The binder covers a largely polar surface of a bacterial flavin reductase like domain-containing protein: a loop and the helix that follows it, with neighbouring strands and loops on either side.

Target sequence: MDVHEDDSPTLREVMSSYPTGVTIVAGCDEDGQPYGLTVNSFTSVSLEPPLVLVCIGHTSTSHDRLVAASHFAVNVLSSGQSDLAMRFASEPSEGRFDDVSWRASEYGVPILEETTAWLECRMHAVLDGGDHSIVVGHVLRASAGDRPALLFHRGRLSPTAP

The binder is an antibody Fv, and its variants start from: VH: QVQLVQSGAEVKKPGSSVKVSCKASGGSFSKNPVSWVRQAPGQGLEYLGYITVAFDITNYNEKFKGRVTITADKSTSTAYMELSSLRSEDTAVYYCARRLEVSKDVPYETEVWGQGTMVTVSS VL: DVVMTQSPLSLPVTLGQPASISCRSSQSLEDEFGVSQLNWFQQRPGQSPRRLIYKAIFRASGVPDRFSGSGSGTDFTLKISRVEAEDVGVYYCMQIWTTPPTFGQGTKLEIK

All structures and shifts in binding described here are computed from modelled interfaces, and none is measured. Numbering runs sequentially along each chain. Binder residues are marked heavy or light, and all others belong to the target. Each round is compared with the parent sequence, the best variant up to that point.

## Round 1

Heavy Thr52 rests against the target's His58. What does heavy T52I do?

Predicted binding is much stronger, and the change is kept. Isoleucine still lies against His58, while heavy Arg99 loses a hydrogen bond to the Thr59 backbone. A larger, nonpolar side chain probably covers the histidine ring better.

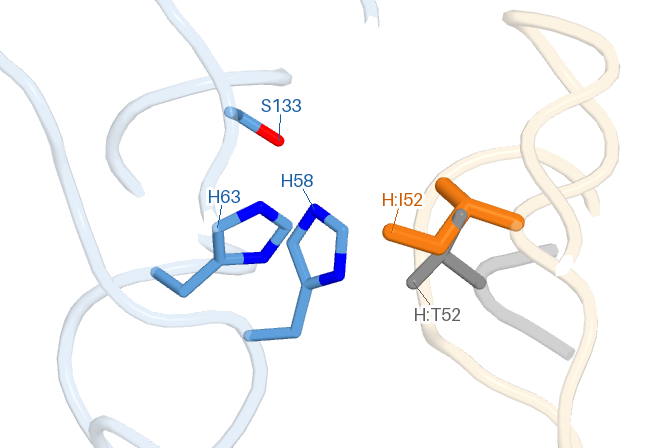
Heavy T52I beside His58 and His63, with the old side chain gray, the new one orange and target residues blue. Throughout, dashed lines are the polar contacts of just the one model drawn; the discussion ignores those that don't recur across predictions.

## Round 2

Light Phe33 nestles among Thr38, Asn40, Met86, Ala89 and Phe152. How does light F33Y fare?

It scores below the parent sequence and is dropped. Tyrosine keeps these neighbours except Asn40. Its hydroxyl may be hard to accommodate in this partly nonpolar pocket.

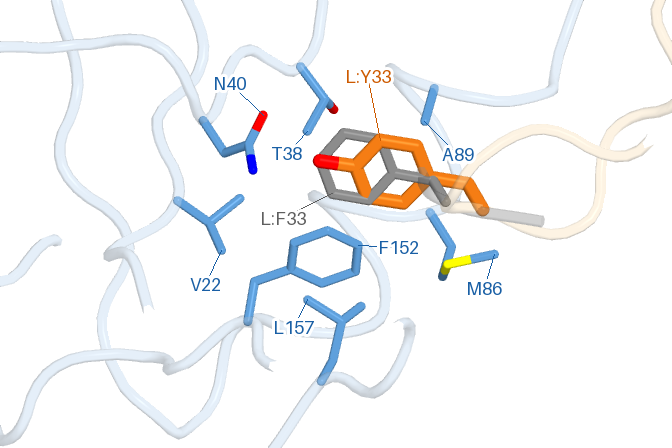
Light F33Y among Thr38, Asn40, Met86, Ala89 and Phe152.

## Round 3

Heavy Glu101 has no consistent target partner in the current parent sequence. What follows from heavy E101M?

Predicted affinity decreases sharply, so glutamate stays. The variant cannot be placed reliably on the target. Losing the negative charge may matter, but the contacts do not explain the result.

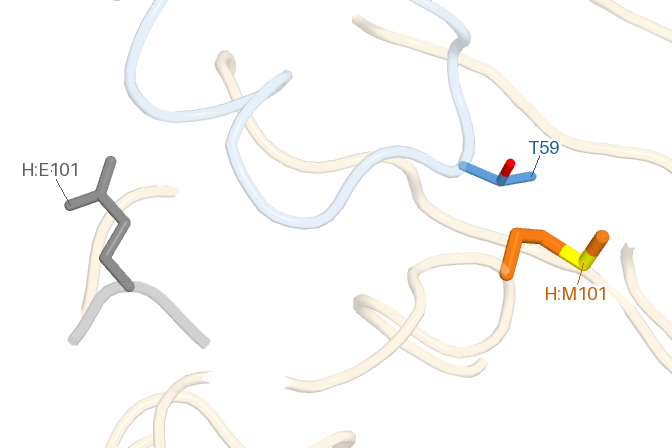
Heavy E101M near Thr59, with the old binder laid onto the new pose.

## Round 4

Heavy Ser103 only grazes Asp31. What is the effect of heavy S103Y?

The predicted effect is strongly negative, and serine remains. No dependable binding geometry emerges, so crowding by the bulky ring is only a guess.

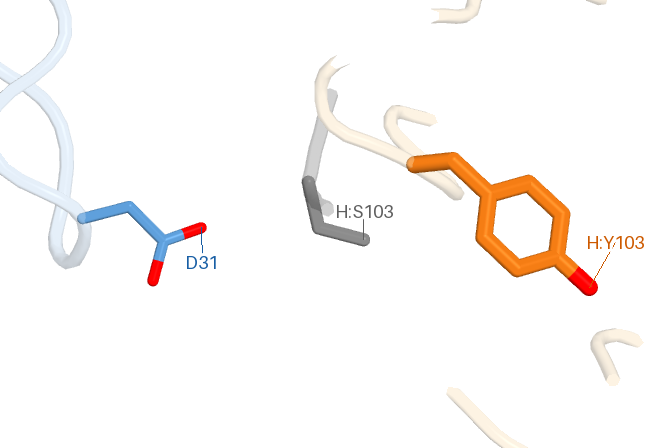
Heavy S103Y beside Asp31.

## Round 5

Heavy Pro33 leans on Asp64. How does heavy P33Q compare?

Predicted affinity increases, and this variant becomes the parent sequence. Glutamine stays against Asp64 and hydrogen-bonds to it, to His63 and to the His58 backbone. Heavy Ile52 now also reaches His63 and heavy Arg99 regains its bond to Thr59, though light Thr99 loses one to Asp131. The gain plausibly comes from an amide satisfying polar groups that proline cannot.

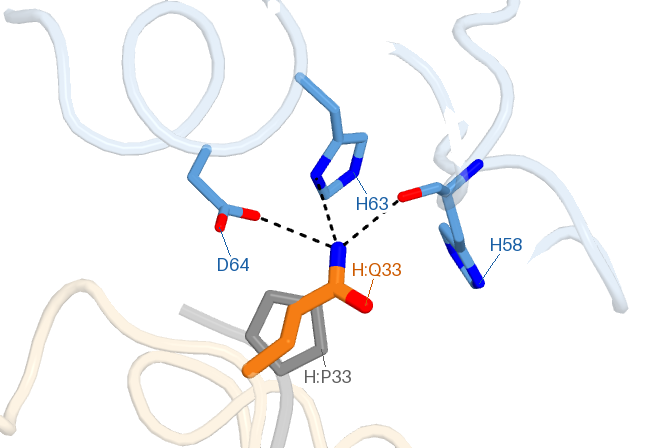
Heavy P33Q with His58, His63 and Asp64.

## Round 6

Heavy Arg99 hydrogen-bonds to the backbone of His58 and Thr59 and forms a salt bridge with Asp64, while heavy Glu101 touches Arg65. What happens with heavy R99N and heavy E101D together?

Predicted binding is much weaker, and neither is kept. The asparagine merely brushes Asp64, as the aspartate does Thr59. The binder shifts, gaining contacts with Thr61 and Ser93 but losing heavy Gln33's bonds to His63 and Asp64. Shorter side chains may fail to span the interface, though this round cannot separate the two changes.

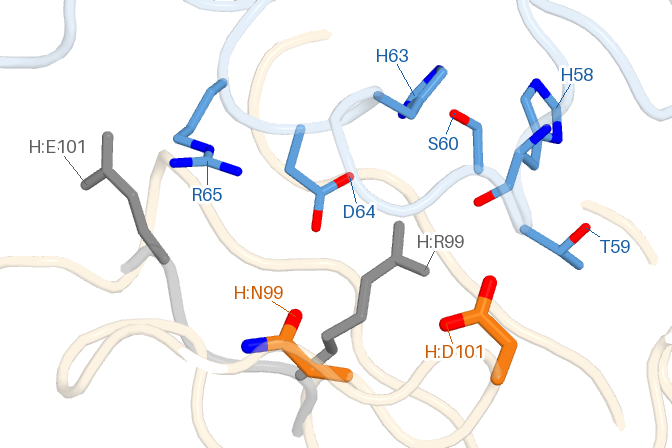
Heavy R99N and E101D near His58, Thr59, Asp64 and Arg65.

## Round 7

Heavy Asn59 hydrogen-bonds to the Gly130 backbone, and light Gln37 makes no lasting target contact. Where does heavy N59L with light Q37Y rank?

The pair scores far below the parent sequence and is discarded. Its placement on the target is uncertain. Leucine cannot make asparagine's hydrogen bond and tyrosine adds bulk, so either could be responsible.

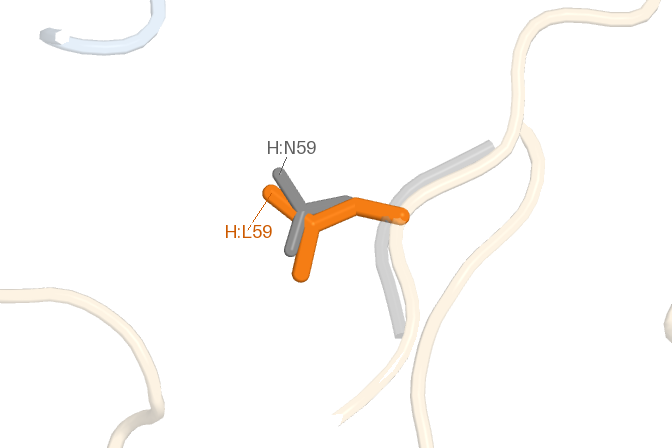
Heavy N59L, with the old binder laid onto the new pose and no target residue close enough to draw.

## Round 8

Heavy Arg99 engages His58, Thr59 and Asp64, and light Phe58 lies against Pro92. What comes of heavy R99K plus light F58T?

Predicted affinity decreases steeply, and the parent sequence stands. The modelled complex is too uncertain to show contacts. Lysine keeps the charge without arginine's branched array of hydrogen-bond donors, and threonine offers less surface to Pro92. Either loss, or both, may count.

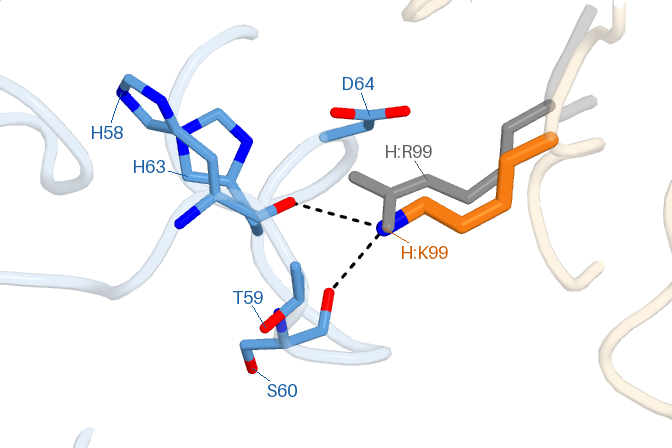
Heavy R99K near His58, Thr59, Ser60 and Asp64.

## Round 9

Heavy Ile52 sits against His58 and His63. What does heavy I52F bring?

Predicted binding is weaker, so isoleucine stays. The ring leaves His58 and meets His63, Asp64 and Val67, while heavy Gln33 loses its bonds to His63 and Asp64. Phenylalanine seems large enough to intrude on its neighbour, suggesting that this position suits a medium-sized nonpolar side chain.

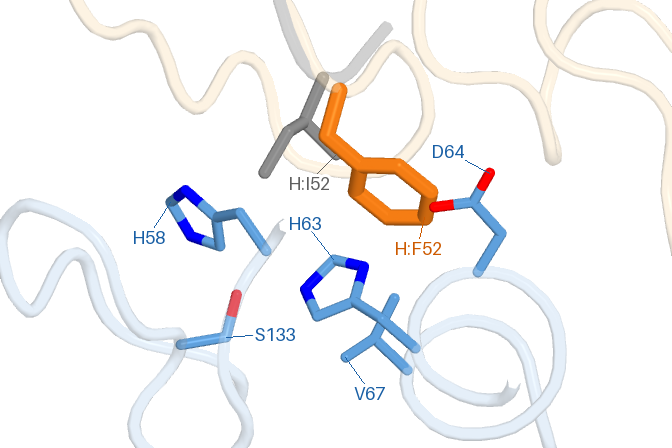
Heavy I52F among His58, His63, Asp64 and Val67.

## Round 10

Heavy Val102 touches Arg65, while light Trp97 lies against Arg12 and hydrogen-bonds to it through the backbone. How do heavy V102P and light W97V fare together?

The predicted effect is positive, and both are carried forward. Proline keeps the Arg65 contact, whereas the new valine scarcely reaches Arg12 and light Glu32 eases off Phe152. Heavy Glu101 gains contact with Ser62, a hydrogen bond to the Asp64 backbone and a salt bridge with Arg65. Proline may steady the loop in a helpful shape, but neither change is tested alone.

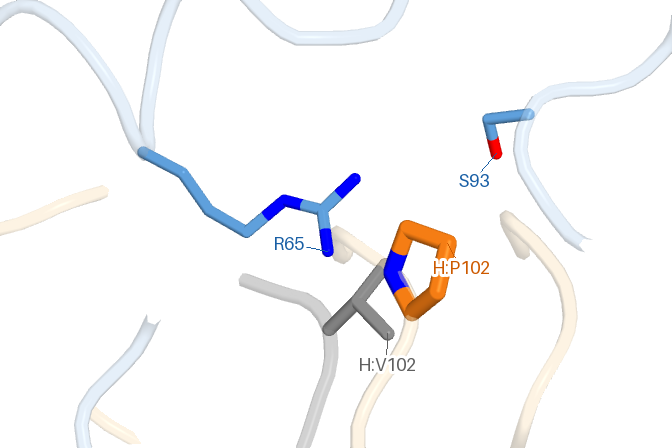
Heavy V102P with Arg65 and Ser93.

## Round 11

Light Phe33 is now surrounded by Thr38, Asn40, Ala89 and Phe152. What is the result of light F33L?

The variant scores below the parent sequence and is set aside. Leucine touches the same residues, and nearby light-chain positions even gain contacts with Arg12, His132 and Ala89, so contacts alone do not explain the drop. A flat aromatic ring may fill the pocket more fully.

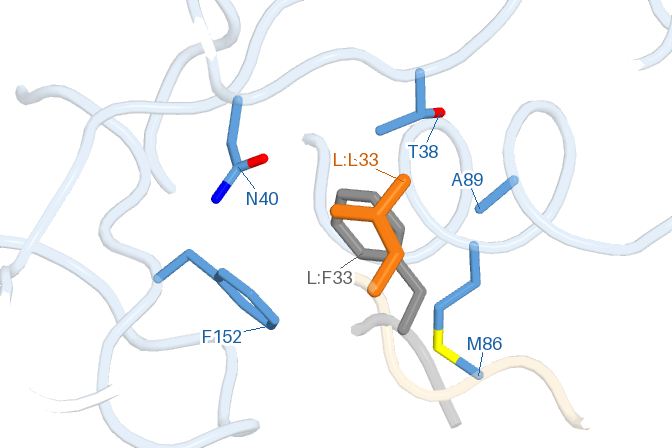
Light F33L among Thr38, Asn40, Ala89 and Phe152.

## Round 12

Light Thr99 makes only glancing contact with Asp131. How does light T99I compare?

Predicted affinity is about the same, and threonine is retained. Isoleucine settles against Asp131, but a hydrocarbon probably gains little beside a carboxylate.

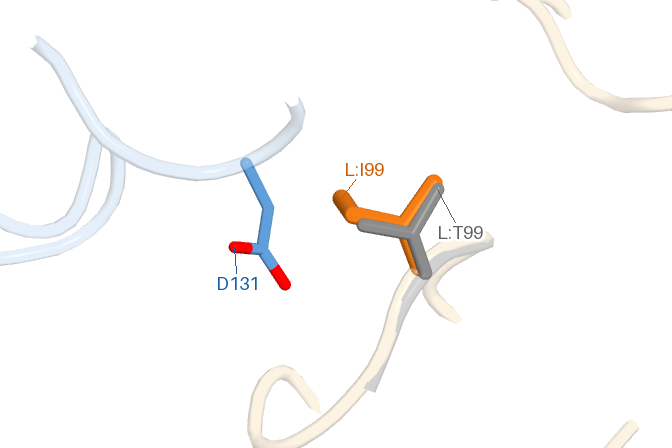
Light T99I beside Asp131.

## Round 13

Heavy Gln33 hydrogen-bonds to His63, Asp64 and the His58 backbone, while light Glu32 skims Arg12, Asn40, Phe152 and Gly155. What do heavy Q33N and light E32Q do?

Their predicted effect is negative, and both are dropped. Light Gln32 rests on Phe152. Heavy Asn33 still bonds to the His58 backbone, but loses His63 and bonds to Asp64 through its own backbone. The shorter reach is a plausible cause, although the light-chain change may contribute.

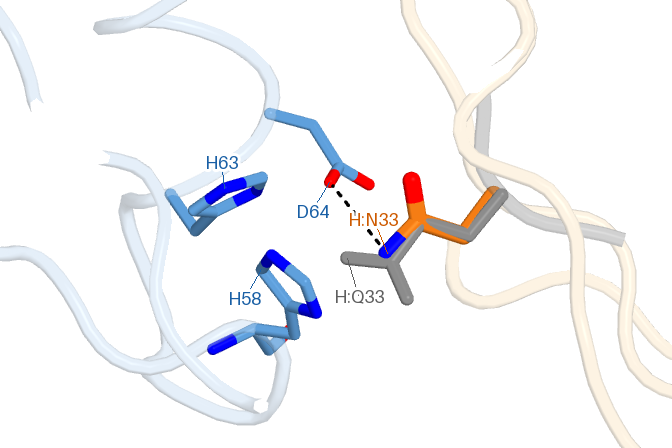
Heavy Q33N with His58, His63 and Asp64.

## Round 14

Heavy Glu101 now touches Ser62, forms a salt bridge with Arg65 and bonds to the backbone of Asp64, close to that residue's negative charge. What happens with heavy E101D alone?

It scores about level with the parent sequence, which is kept. Aspartate stays near Asp64 and against Arg65 without the salt bridge or hydrogen bond, and heavy Glu109 gains contact with Thr61. Either acid seems acceptable here. That points to heavy R99N as the likelier problem in round 6, although the parent sequence there is different.

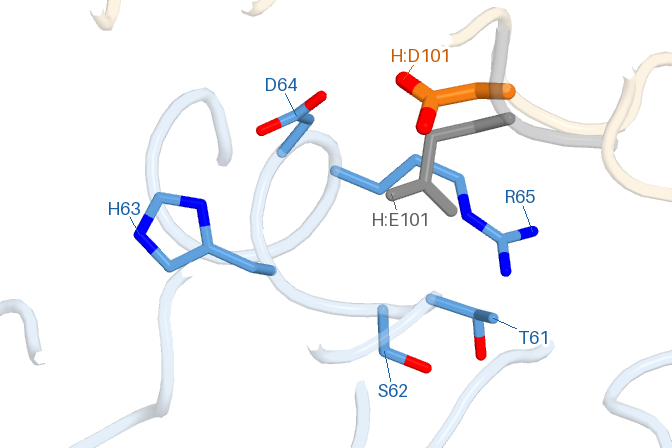
Heavy E101D near Ser62, Asp64 and Arg65.

## Round 15

Heavy Ser103 still just brushes Asp31. Where does heavy S103H rank?

Predicted binding is essentially unchanged, so serine stays. Histidine only skirts Asp29 and Asp31, while heavy Glu101 loses contact with Ser62 and heavy Tyr108 with Glu94. This edge position appears to tolerate a ring smaller than tyrosine's without benefiting from it.

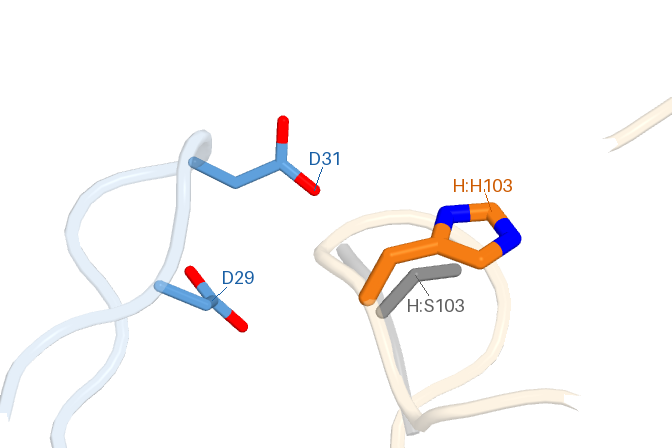
Heavy S103H beside Asp29 and Asp31.

## Round 16

Light Tyr54, a framework residue, is in faint contact with Pro92 and Glu94. What follows from light Y54W?

The predicted effect is roughly neutral, and the change is not adopted. Tryptophan lies against Thr61 and Pro92, but this extra contact apparently adds little.

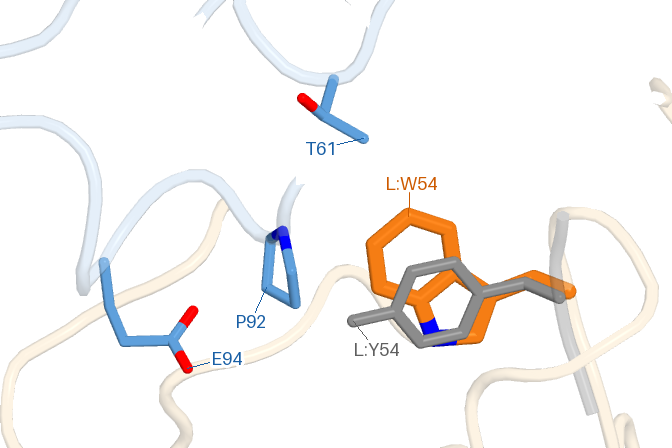
Light Y54W near Thr61, Pro92 and Glu94.

## What the predictions favor

The best design overall comes from round 10 and scores far above the start. It carries heavy P33Q, heavy T52I, heavy V102P and light W97V.

Its sequence is: VH: QVQLVQSGAEVKKPGSSVKVSCKASGGSFSKNQVSWVRQAPGQGLEYLGYIIVAFDITNYNEKFKGRVTITADKSTSTAYMELSSLRSEDTAVYYCARRLEPSKDVPYETEVWGQGTMVTVSS VL: DVVMTQSPLSLPVTLGQPASISCRSSQSLEDEFGVSQLNWFQQRPGQSPRRLIYKAIFRASGVPDRFSGSGSGTDFTLKISRVEAEDVGVYYCMQIVTTPPTFGQGTKLEIK

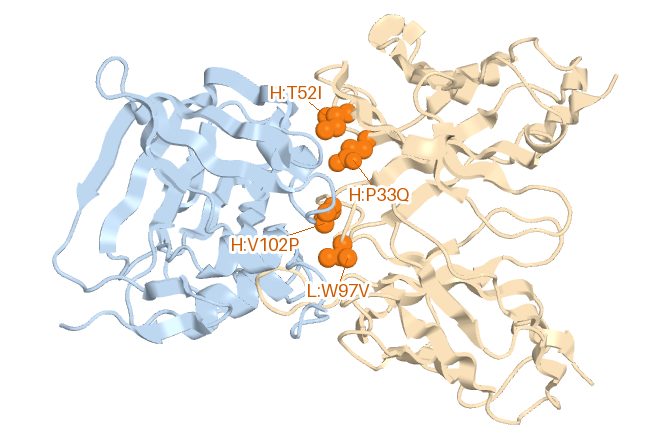
The whole final complex, with the target pale blue, the binder pale orange and side chains that differ from the start as orange spheres.

The predicted interface centres on the target's stretch from His58 to Arg65. Here the predictions favor a medium-sized nonpolar side chain at heavy 52, against the two histidines, and a glutamine at heavy 33 to hydrogen-bond with His63 and Asp64. They also favor an acid of either length at heavy 101, beside Arg65. Heavy Arg99, which holds the target loop's backbone and Asp64, appears worth keeping, though it is only ever changed alongside another residue. Likewise, heavy Pro102 and light Val97 are supported only as a pair. At a second site, the pocket by Ala89 and Phe152, phenylalanine at light 33 is preferred over both tyrosine and leucine.

The predictions argue against phenylalanine at heavy 52, methionine at heavy 101, tyrosine at heavy 103 and, less certainly, shorter polar side chains at heavy 33 and 99. Extra contact at the rim, from light 54 or 99, brings no predicted gain.